# Reading a nanobody interface, mutation by mutation

The surface this nanobody covers is made mostly of loops and helices, where exposed backbone and several arginines lie beside a hydrophobic patch. It belongs to a beta-lactamase hydrolase-like protein phosphatase-like domain-containing protein from Pseudomonadota.

Target sequence: MEIRRVDAHFAVAPQLQAGDMTRLADEGFTTIICNRPDGEEPGQPPVADIAEAATAAGLAFYFIPVSGGEFPDNAVSAFREVRQKASGPVLAFCRTGTRSITLETLANPDDRSVEDRLSRAAGAGYDLQGLAESLAG

Starting nanobody sequence: EVQLVESGGGLVQPGGSLRLSCAASGFIFDLYGMSWVRQAPGKGLEWVATIGTVNDNTDYVDSVKGRFTISRDNAKKSLYLQMNSLRAEDTAVYYCARGYDDGTEFDYRGQGTLVTVSS

All structures and binding effects here are computed predictions, and experiments might show something different.

Numbering runs sequentially along each chain rather than following an antibody scheme. Target residues are always identified as such, and all others belong to the binder. Each trial modifies the running best, initially the starting design, and is compared with it.

## Trial 1: Asp101 to His and Thr104 to Ile

In CDR3, Asp101 forms a salt bridge with target Arg99, hydrogen-bonds to the backbone of target Gly68 and Gly69, and lies by target Ser67 and Glu40. Thr104 grazes target Arg95. What happens when they become His and Ile?

Result: The variant comes out far behind in the prediction, with no reliable binding pose. Losing the negative charge may matter, but the two mutations cannot be separated.

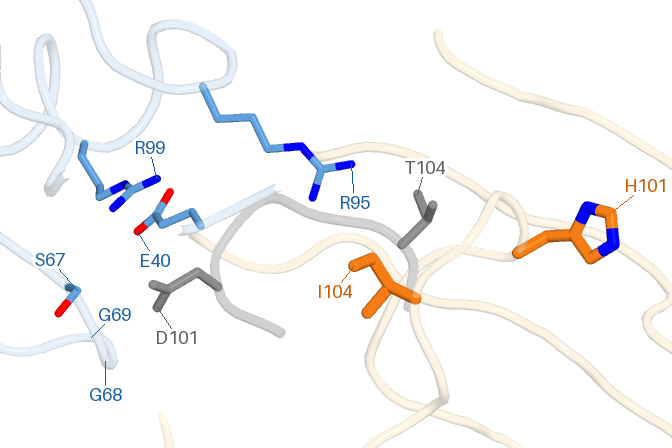
Asp101 to His and Thr104 to Ile on the earlier pose, with old side chains gray, new ones orange, and target residues, including Arg95 and Arg99, blue. Each close-up shows one of several predicted models, with close polar atoms joined by dashes; only those that persist from model to model count as bonds in the text.

## Trial 2: Ile28 to Val and Glu105 to Trp

Ile28 in CDR1 rests against target Leu131, while Glu105 in CDR3 has no consistent partner. How do Val and Trp fare in their places?

Result: The pair is predicted to diminish binding greatly, and the nanobody cannot be placed with confidence. Reduced packing at 28 or added bulk at 105 could be responsible.

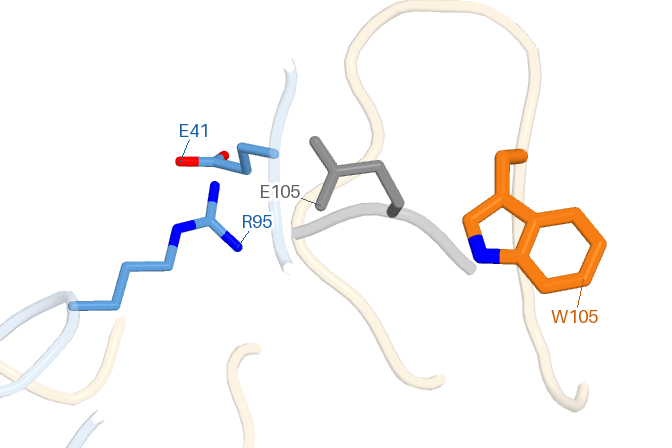
Glu105 to Trp, overlaid on the earlier pose near target Glu41 and Arg95.

## Trial 3: Asp30 to Gly

Asp30 in CDR1 touches target Leu128 and Gly130 and hydrogen-bonds to the backbone of target Gly130 and Leu131. What does removing its side chain do?

Result: Predicted binding is about unchanged, and Asp30 stays. Gly30 only brushes target Thr98 and Asp127, so the lost hydrogen bonds seem to bring little net benefit, perhaps because water can replace them.

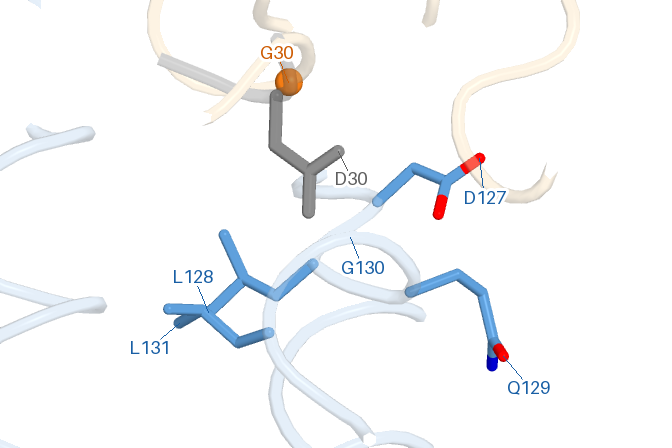
Asp30 to Gly beside target residues Asp127 through Leu131.

## Trial 4: Asp102 to Tyr

Asp102 in CDR3 hydrogen-bonds to the side chain and backbone of target Thr96, touches target Thr98 and forms a salt bridge with target Arg99. How does Tyr compare?

Result: This is a much poorer predicted binder, lacking a dependable pose. The aromatic ring is probably too large for this polar site.

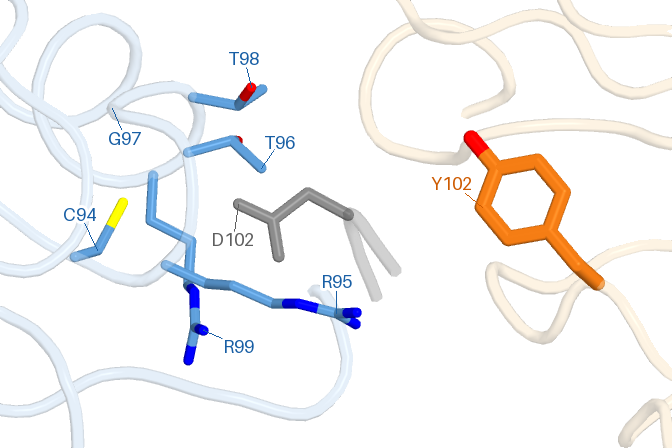
Asp102 to Tyr on the earlier pose, with target Thr96, Thr98 and Arg99.

## Trial 5: Thr53 to Gln and Glu105 to Arg

Thr53 in CDR2 sits against target Thr98 and hydrogen-bonds to it, whereas Glu105 makes no lasting contact. What follows from Gln at 53 and Arg at 105?

Result: The design falls far behind in the prediction and finds no convincing pose. Gln may overshoot a short hydrogen bond, or Arg may be repelled by the target's arginines. Neither is tested alone.

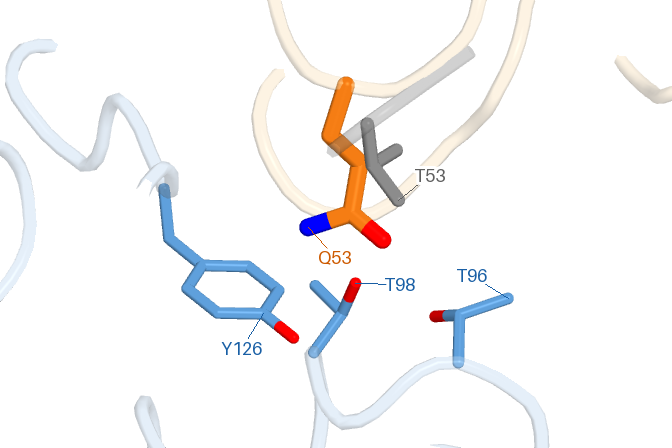
Thr53 to Gln on the earlier pose, near target Thr96, Thr98 and Tyr126.

## Trial 6: Asp102 to Gln

Gln is polar like Asp, but neutral and one carbon longer. How does it do in place of Asp102, against target Thr96, Thr98 and Arg99?

Result: The mutation is predicted to diminish binding sharply, leaving the pose uncertain. Polarity alone seems insufficient, and the extra length may misplace the hydrogen-bonding group.

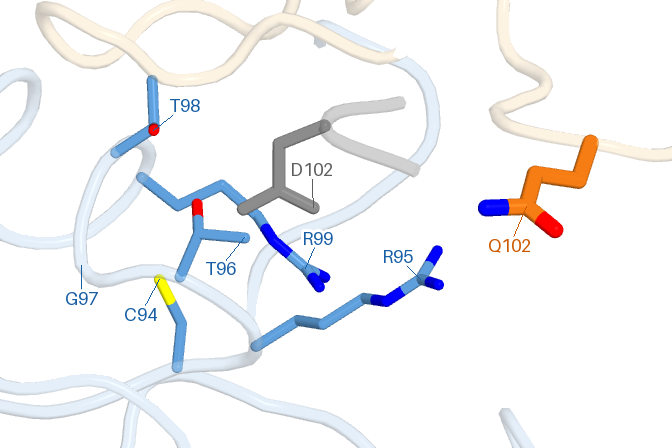
Asp102 to Gln on the earlier pose, alongside target residues Cys94 through Arg99.

## Trial 7: Asp102 to Ala

What if Asp102, with its bonds to target Thr96 and Arg99, is shortened to Ala?

Result: The variant is a far poorer predicted binder, with no trustworthy pose. Ala is unlikely to crowd anything, which suggests that this position needs a polar group as well as a compact shape.

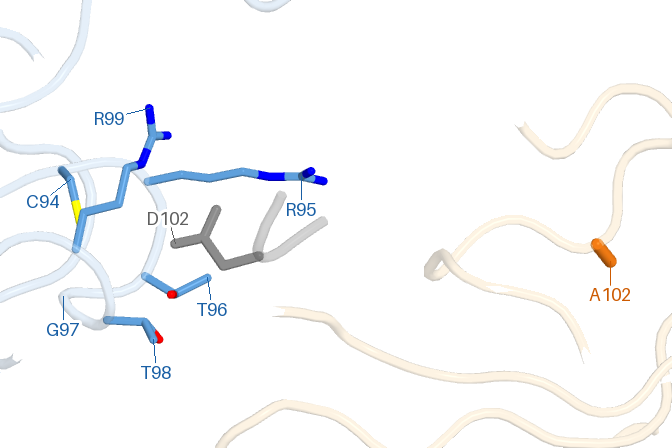
Asp102 to Ala, superimposed on the earlier pose by target Thr96 and Arg99.

## Trial 8: Val54 to Leu

Val54 in CDR2 nestles against target Arg4 and Tyr126. What is the effect of Leu, also hydrophobic and one carbon larger?

Result: Leu comes out far behind in the prediction, and no clear pose emerges. The space beside target Tyr126 may suit only a short side chain that branches near the backbone.

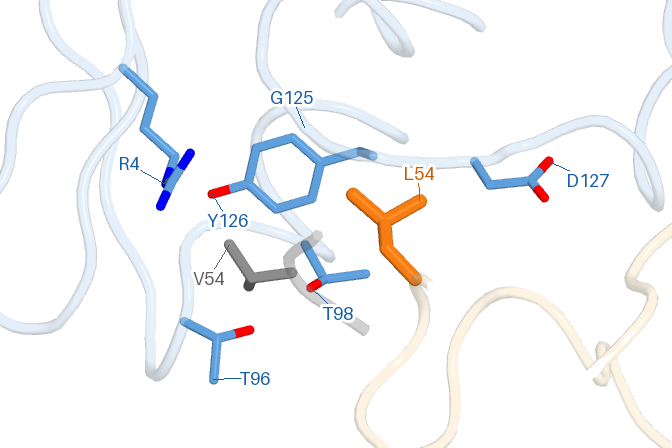
Val54 to Leu on the earlier pose, near target Arg4 and Tyr126.

## Trial 9: Leu31 to Tyr and Val54 to Asn

Leu31 in CDR1 contacts target Phe71 and Thr102, and Val54 meets target Arg4 and Tyr126. How does the design respond to Tyr at 31 and Asn at 54?

Result: Together they are predicted to diminish binding severely, with no reliable placement. Crowding at 31, lost hydrophobic contact at 54, or both could explain this.

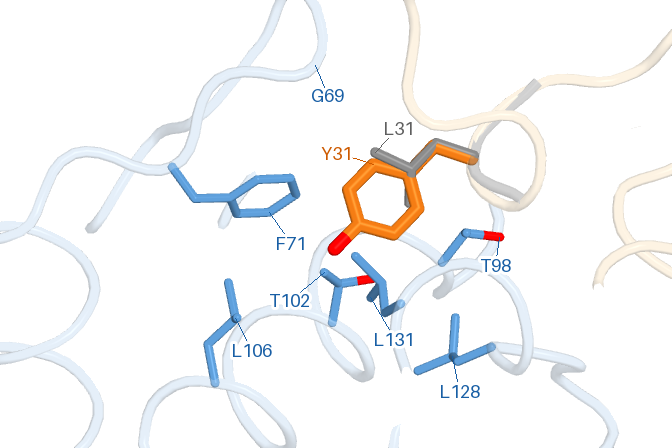
Leu31 to Tyr on the earlier pose, among target Phe71, Thr102 and Leu131.

## Trial 10: Asn55 to Trp

Asn55 in CDR2 makes a backbone-to-backbone hydrogen bond with target Gly125. What happens with Trp here?

Result: Trp gives a much poorer predicted binder whose pose is uncertain. Its broad, rigid ring may keep the two backbones from meeting.

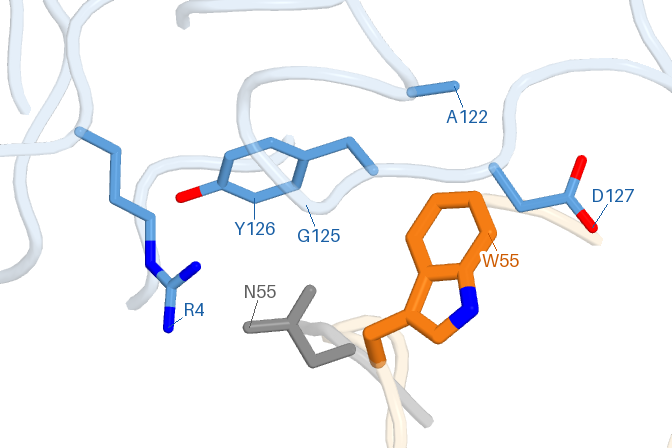
Asn55 to Trp with target Arg4, Ala122 and Gly125.

## Trial 11: Asn55 to Arg

What happens when Asn55, paired through its backbone with target Gly125, becomes Arg?

Result: The mutation is predicted to boost binding greatly and joins the running best. Arg55 keeps the backbone bond, lies against target Gly125 and adds a hydrogen bond to the backbone of target Ala122. Its flexible reach apparently outweighs the like charge of target Arg4 nearby.

The CDR3 contacts also shift. Tyr100 and Asp101 now touch target Arg95, and Asp101 moves its salt bridge there from target Arg99 while drawing away from target Glu40. Asp102 loses its bond to the backbone of target Thr96.

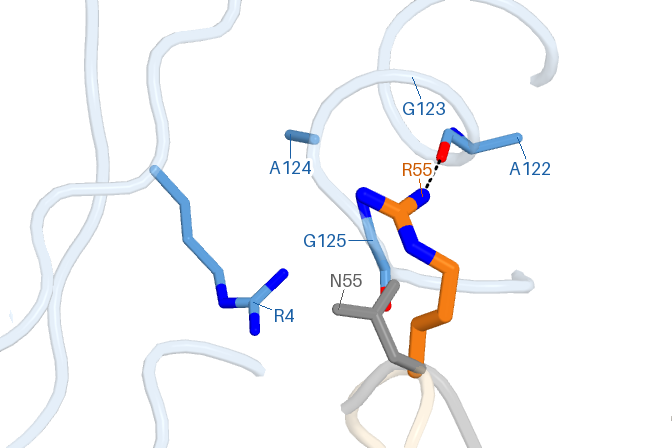
Asn55 to Arg with target Arg4 and target residues Ala122 through Gly125.

## Trial 12: Leu31 to Val

In the running best, Leu31 touches target Gly69, Phe71 and Thr102. How does the shorter Val compare?

Result: Val comes out ahead in the prediction and is carried forward. It contacts target Phe71, Thr98 and Thr102. Ile28 also reaches target Phe71, and Tyr32 engages target Gly68 and Gly69, although Tyr100 and Asp101 let go of target Arg95. A smaller side chain may let CDR1 settle closer.

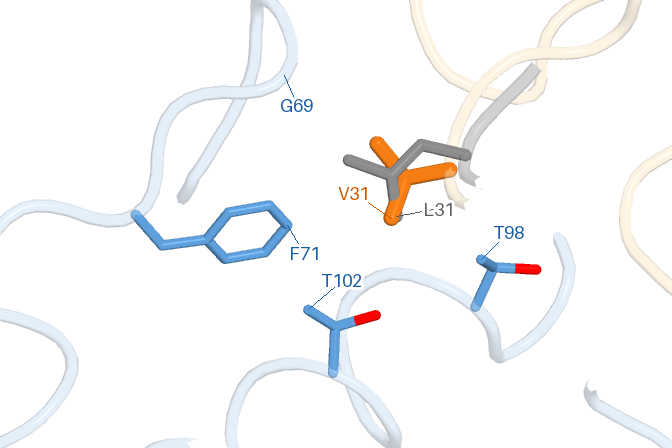
Leu31 to Val among target Gly69, Phe71, Thr98 and Thr102.

## Trial 13: Tyr32 to Ile

Tyr32 in CDR1 hydrogen-bonds to the backbone of target Gly68 and rests on target Gly69. What does Ile do here?

Result: The variant is a poorer predicted binder, so Tyr32 stays. Ile only skims target Gly69 and makes no hydrogen bond. A flat ring with a hydroxyl probably suits this exposed backbone better.

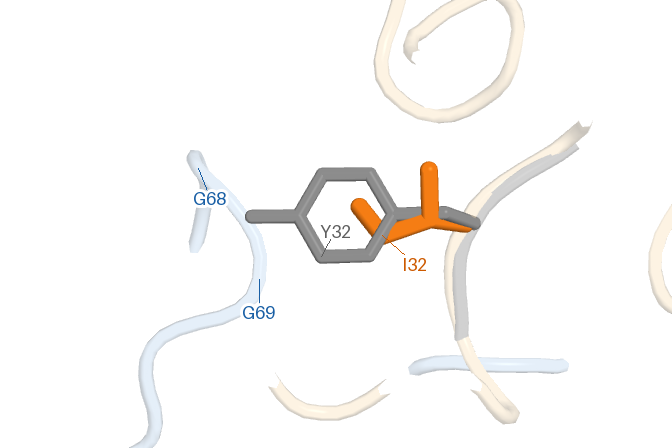
Tyr32 to Ile beside target Gly68 and Gly69.

## Trial 14: Asn57 to Asp and Asp102 to Asn

Asn57 in CDR2 has no stable contact. Asp102 currently hydrogen-bonds with target Arg95 and Thr96 and forms a salt bridge with target Arg99. What if the two positions swap residue types?

Result: The pair is predicted to boost binding, and both mutations enter the running best. Asp57 still has no stable contact, and Asn102 simply touches target Glu40. Asp101 now forms a salt bridge with target Arg95 and a hydrogen bond with target Thr96, leaving target Glu40, Ser67 and Gly68. Tyr100 meets target Gly68.

One acidic residue at 101 may serve this site better than two neighboring ones, but neither mutation can be credited alone.

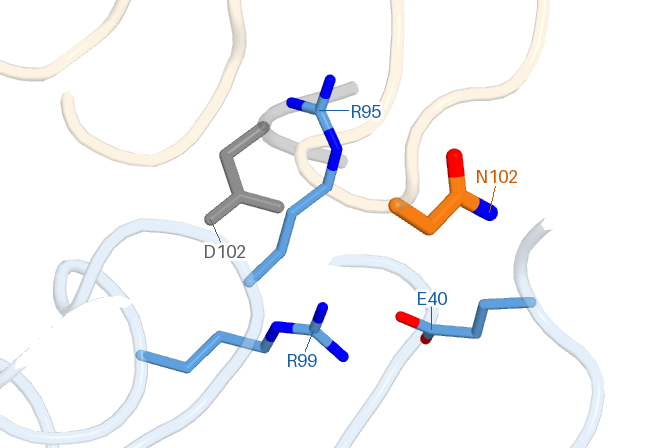
Asp102 to Asn near target Glu40, Arg95 and Arg99, with the old binder overlaid on the new pose.

## Trial 15: Ile28 to Phe and Gly103 to Asn

Ile28 lies against target Phe71 and Leu131, while Gly103 in CDR3 makes glancing contact with target Glu41 and Arg95. How do Phe and Asn fare together?

Result: The variant lands far behind in the prediction. Phe28 keeps both partners and adds target Thr102, and Asn103 grazes target Arg95. Asp101, however, loses its packing against target Thr96 and its backbone hydrogen bond to target Arg99, suggesting a disturbed CDR3.

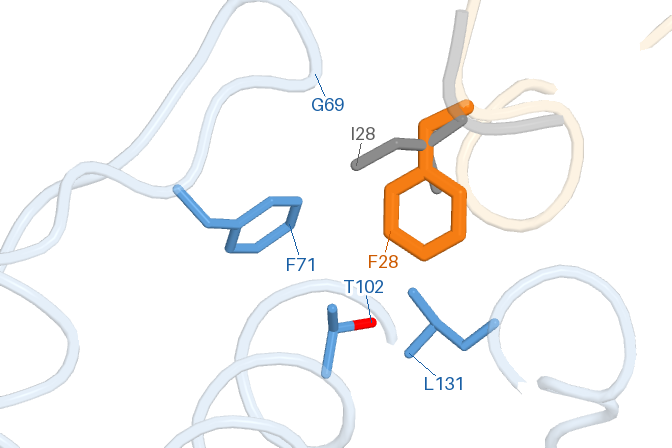
Ile28 to Phe with target Gly69, Phe71, Thr102 and Leu131.

## Trial 16: Val31 to Tyr

Val31 sits among target Phe71, Thr98 and Thr102. What comes of placing Tyr there as the only mutation?

Result: Tyr is predicted to diminish binding greatly, and no dependable pose remains. With Val ahead of Leu as well, limited room is the likely explanation.

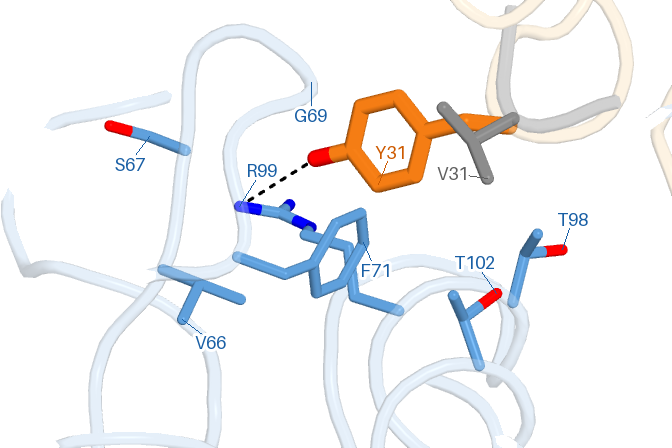
Val31 to Tyr near target Phe71, Thr98, Arg99 and Thr102.

## Trial 17: Ile28 to Phe

What does Phe do on its own in place of Ile28, next to target Phe71 and Leu131?

Result: It is a poorer predicted binder, though less so than the pair in trial 15. Phe28 retains both contacts and adds target Thr102, so the contacts do not explain the decline.

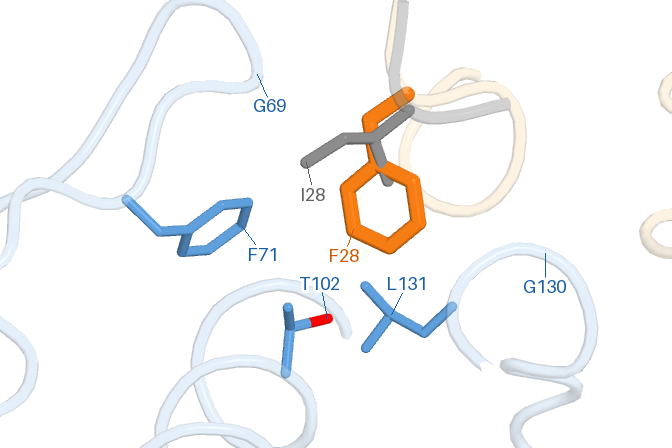
Ile28 to Phe beside target Phe71, Thr102, Gly130 and Leu131.

## Trial 18: Gly103 to Asn

Gly103 lightly brushes target Glu41 and Arg95. What does Asn do here on its own?

Result: It comes out behind in the prediction. Asn103 has no steady partner, and Asp101 loses its salt bridge with target Arg95, its packing against target Thr96 and its backbone bond to target Arg99. Gly may allow the loop shape that positions Asp101. Both mutations of trial 15 thus carry a predicted cost.

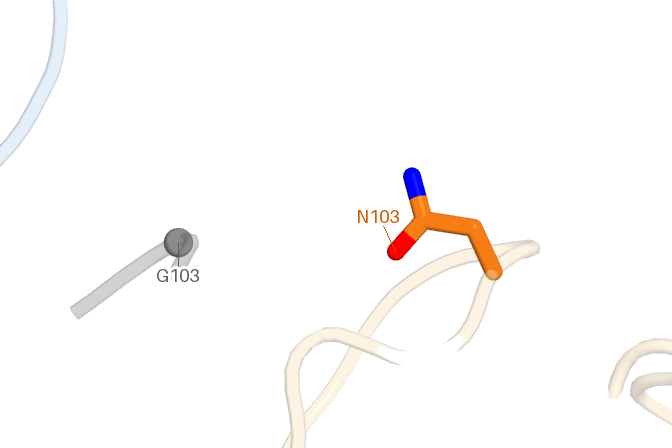
Gly103 to Asn, with the old binder overlaid on the new pose and no target residue near enough to draw.

## The best design

The best predicted binder of the series comes from trial 14 and ranks far ahead of the start, with a confidently modelled interface. It carries Leu31 to Val, Asn55 to Arg, Asn57 to Asp and Asp102 to Asn.

Final sequence: EVQLVESGGGLVQPGGSLRLSCAASGFIFDVYGMSWVRQAPGKGLEWVATIGTVRDDTDYVDSVKGRFTISRDNAKKSLYLQMNSLRAEDTAVYYCARGYDNGTEFDYRGQGTLVTVSS

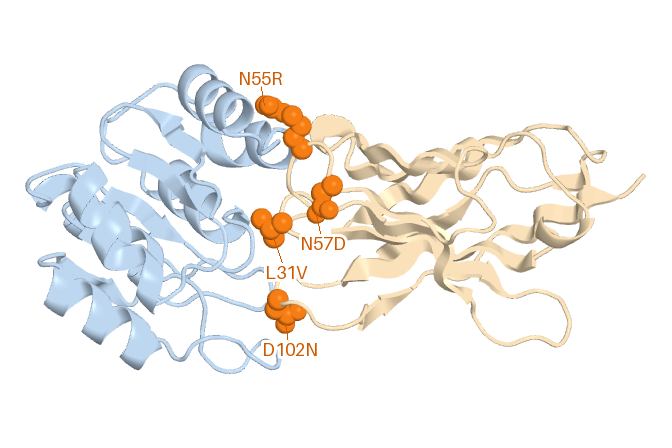
The final complex, with the target pale blue, the binder pale orange and side chains that differ from the start as orange spheres.

## What this target wants from a binder

In CDR1, the predictions favor modest, branched hydrophobic residues around target Phe71: Ile at 28 and Val at 31. Tyr32 suits the backbone of target Gly68 and Gly69. Asp30 appears dispensable despite its hydrogen bonds.

In CDR2, they favor a small hydrogen-bonding Thr53 against target Thr98, a compact Val54 against target Tyr126, and a long, flexible Arg55 reaching the backbone of target Ala122. Framework residues Asn74 and Lys77 touch target Asp127 and Gly130, respectively, but their importance is untested.

In CDR3, they favor an acidic Asp101 engaging target Arg95, Thr96 and Arg99, supported by Gly103. Position 102 does best with a short polar residue, with Asn ahead of Asp when accompanied by Asp57.

The predictions argue against Phe at 28, Tyr at 31, Ile at 32, Leu at 54, Trp at 55, Asn at 103, and Tyr, Gln or Ala at 102. Every variant that introduces an aromatic ring falls behind, so the modelled surface seems to reward close fit and well-placed polar groups over added bulk.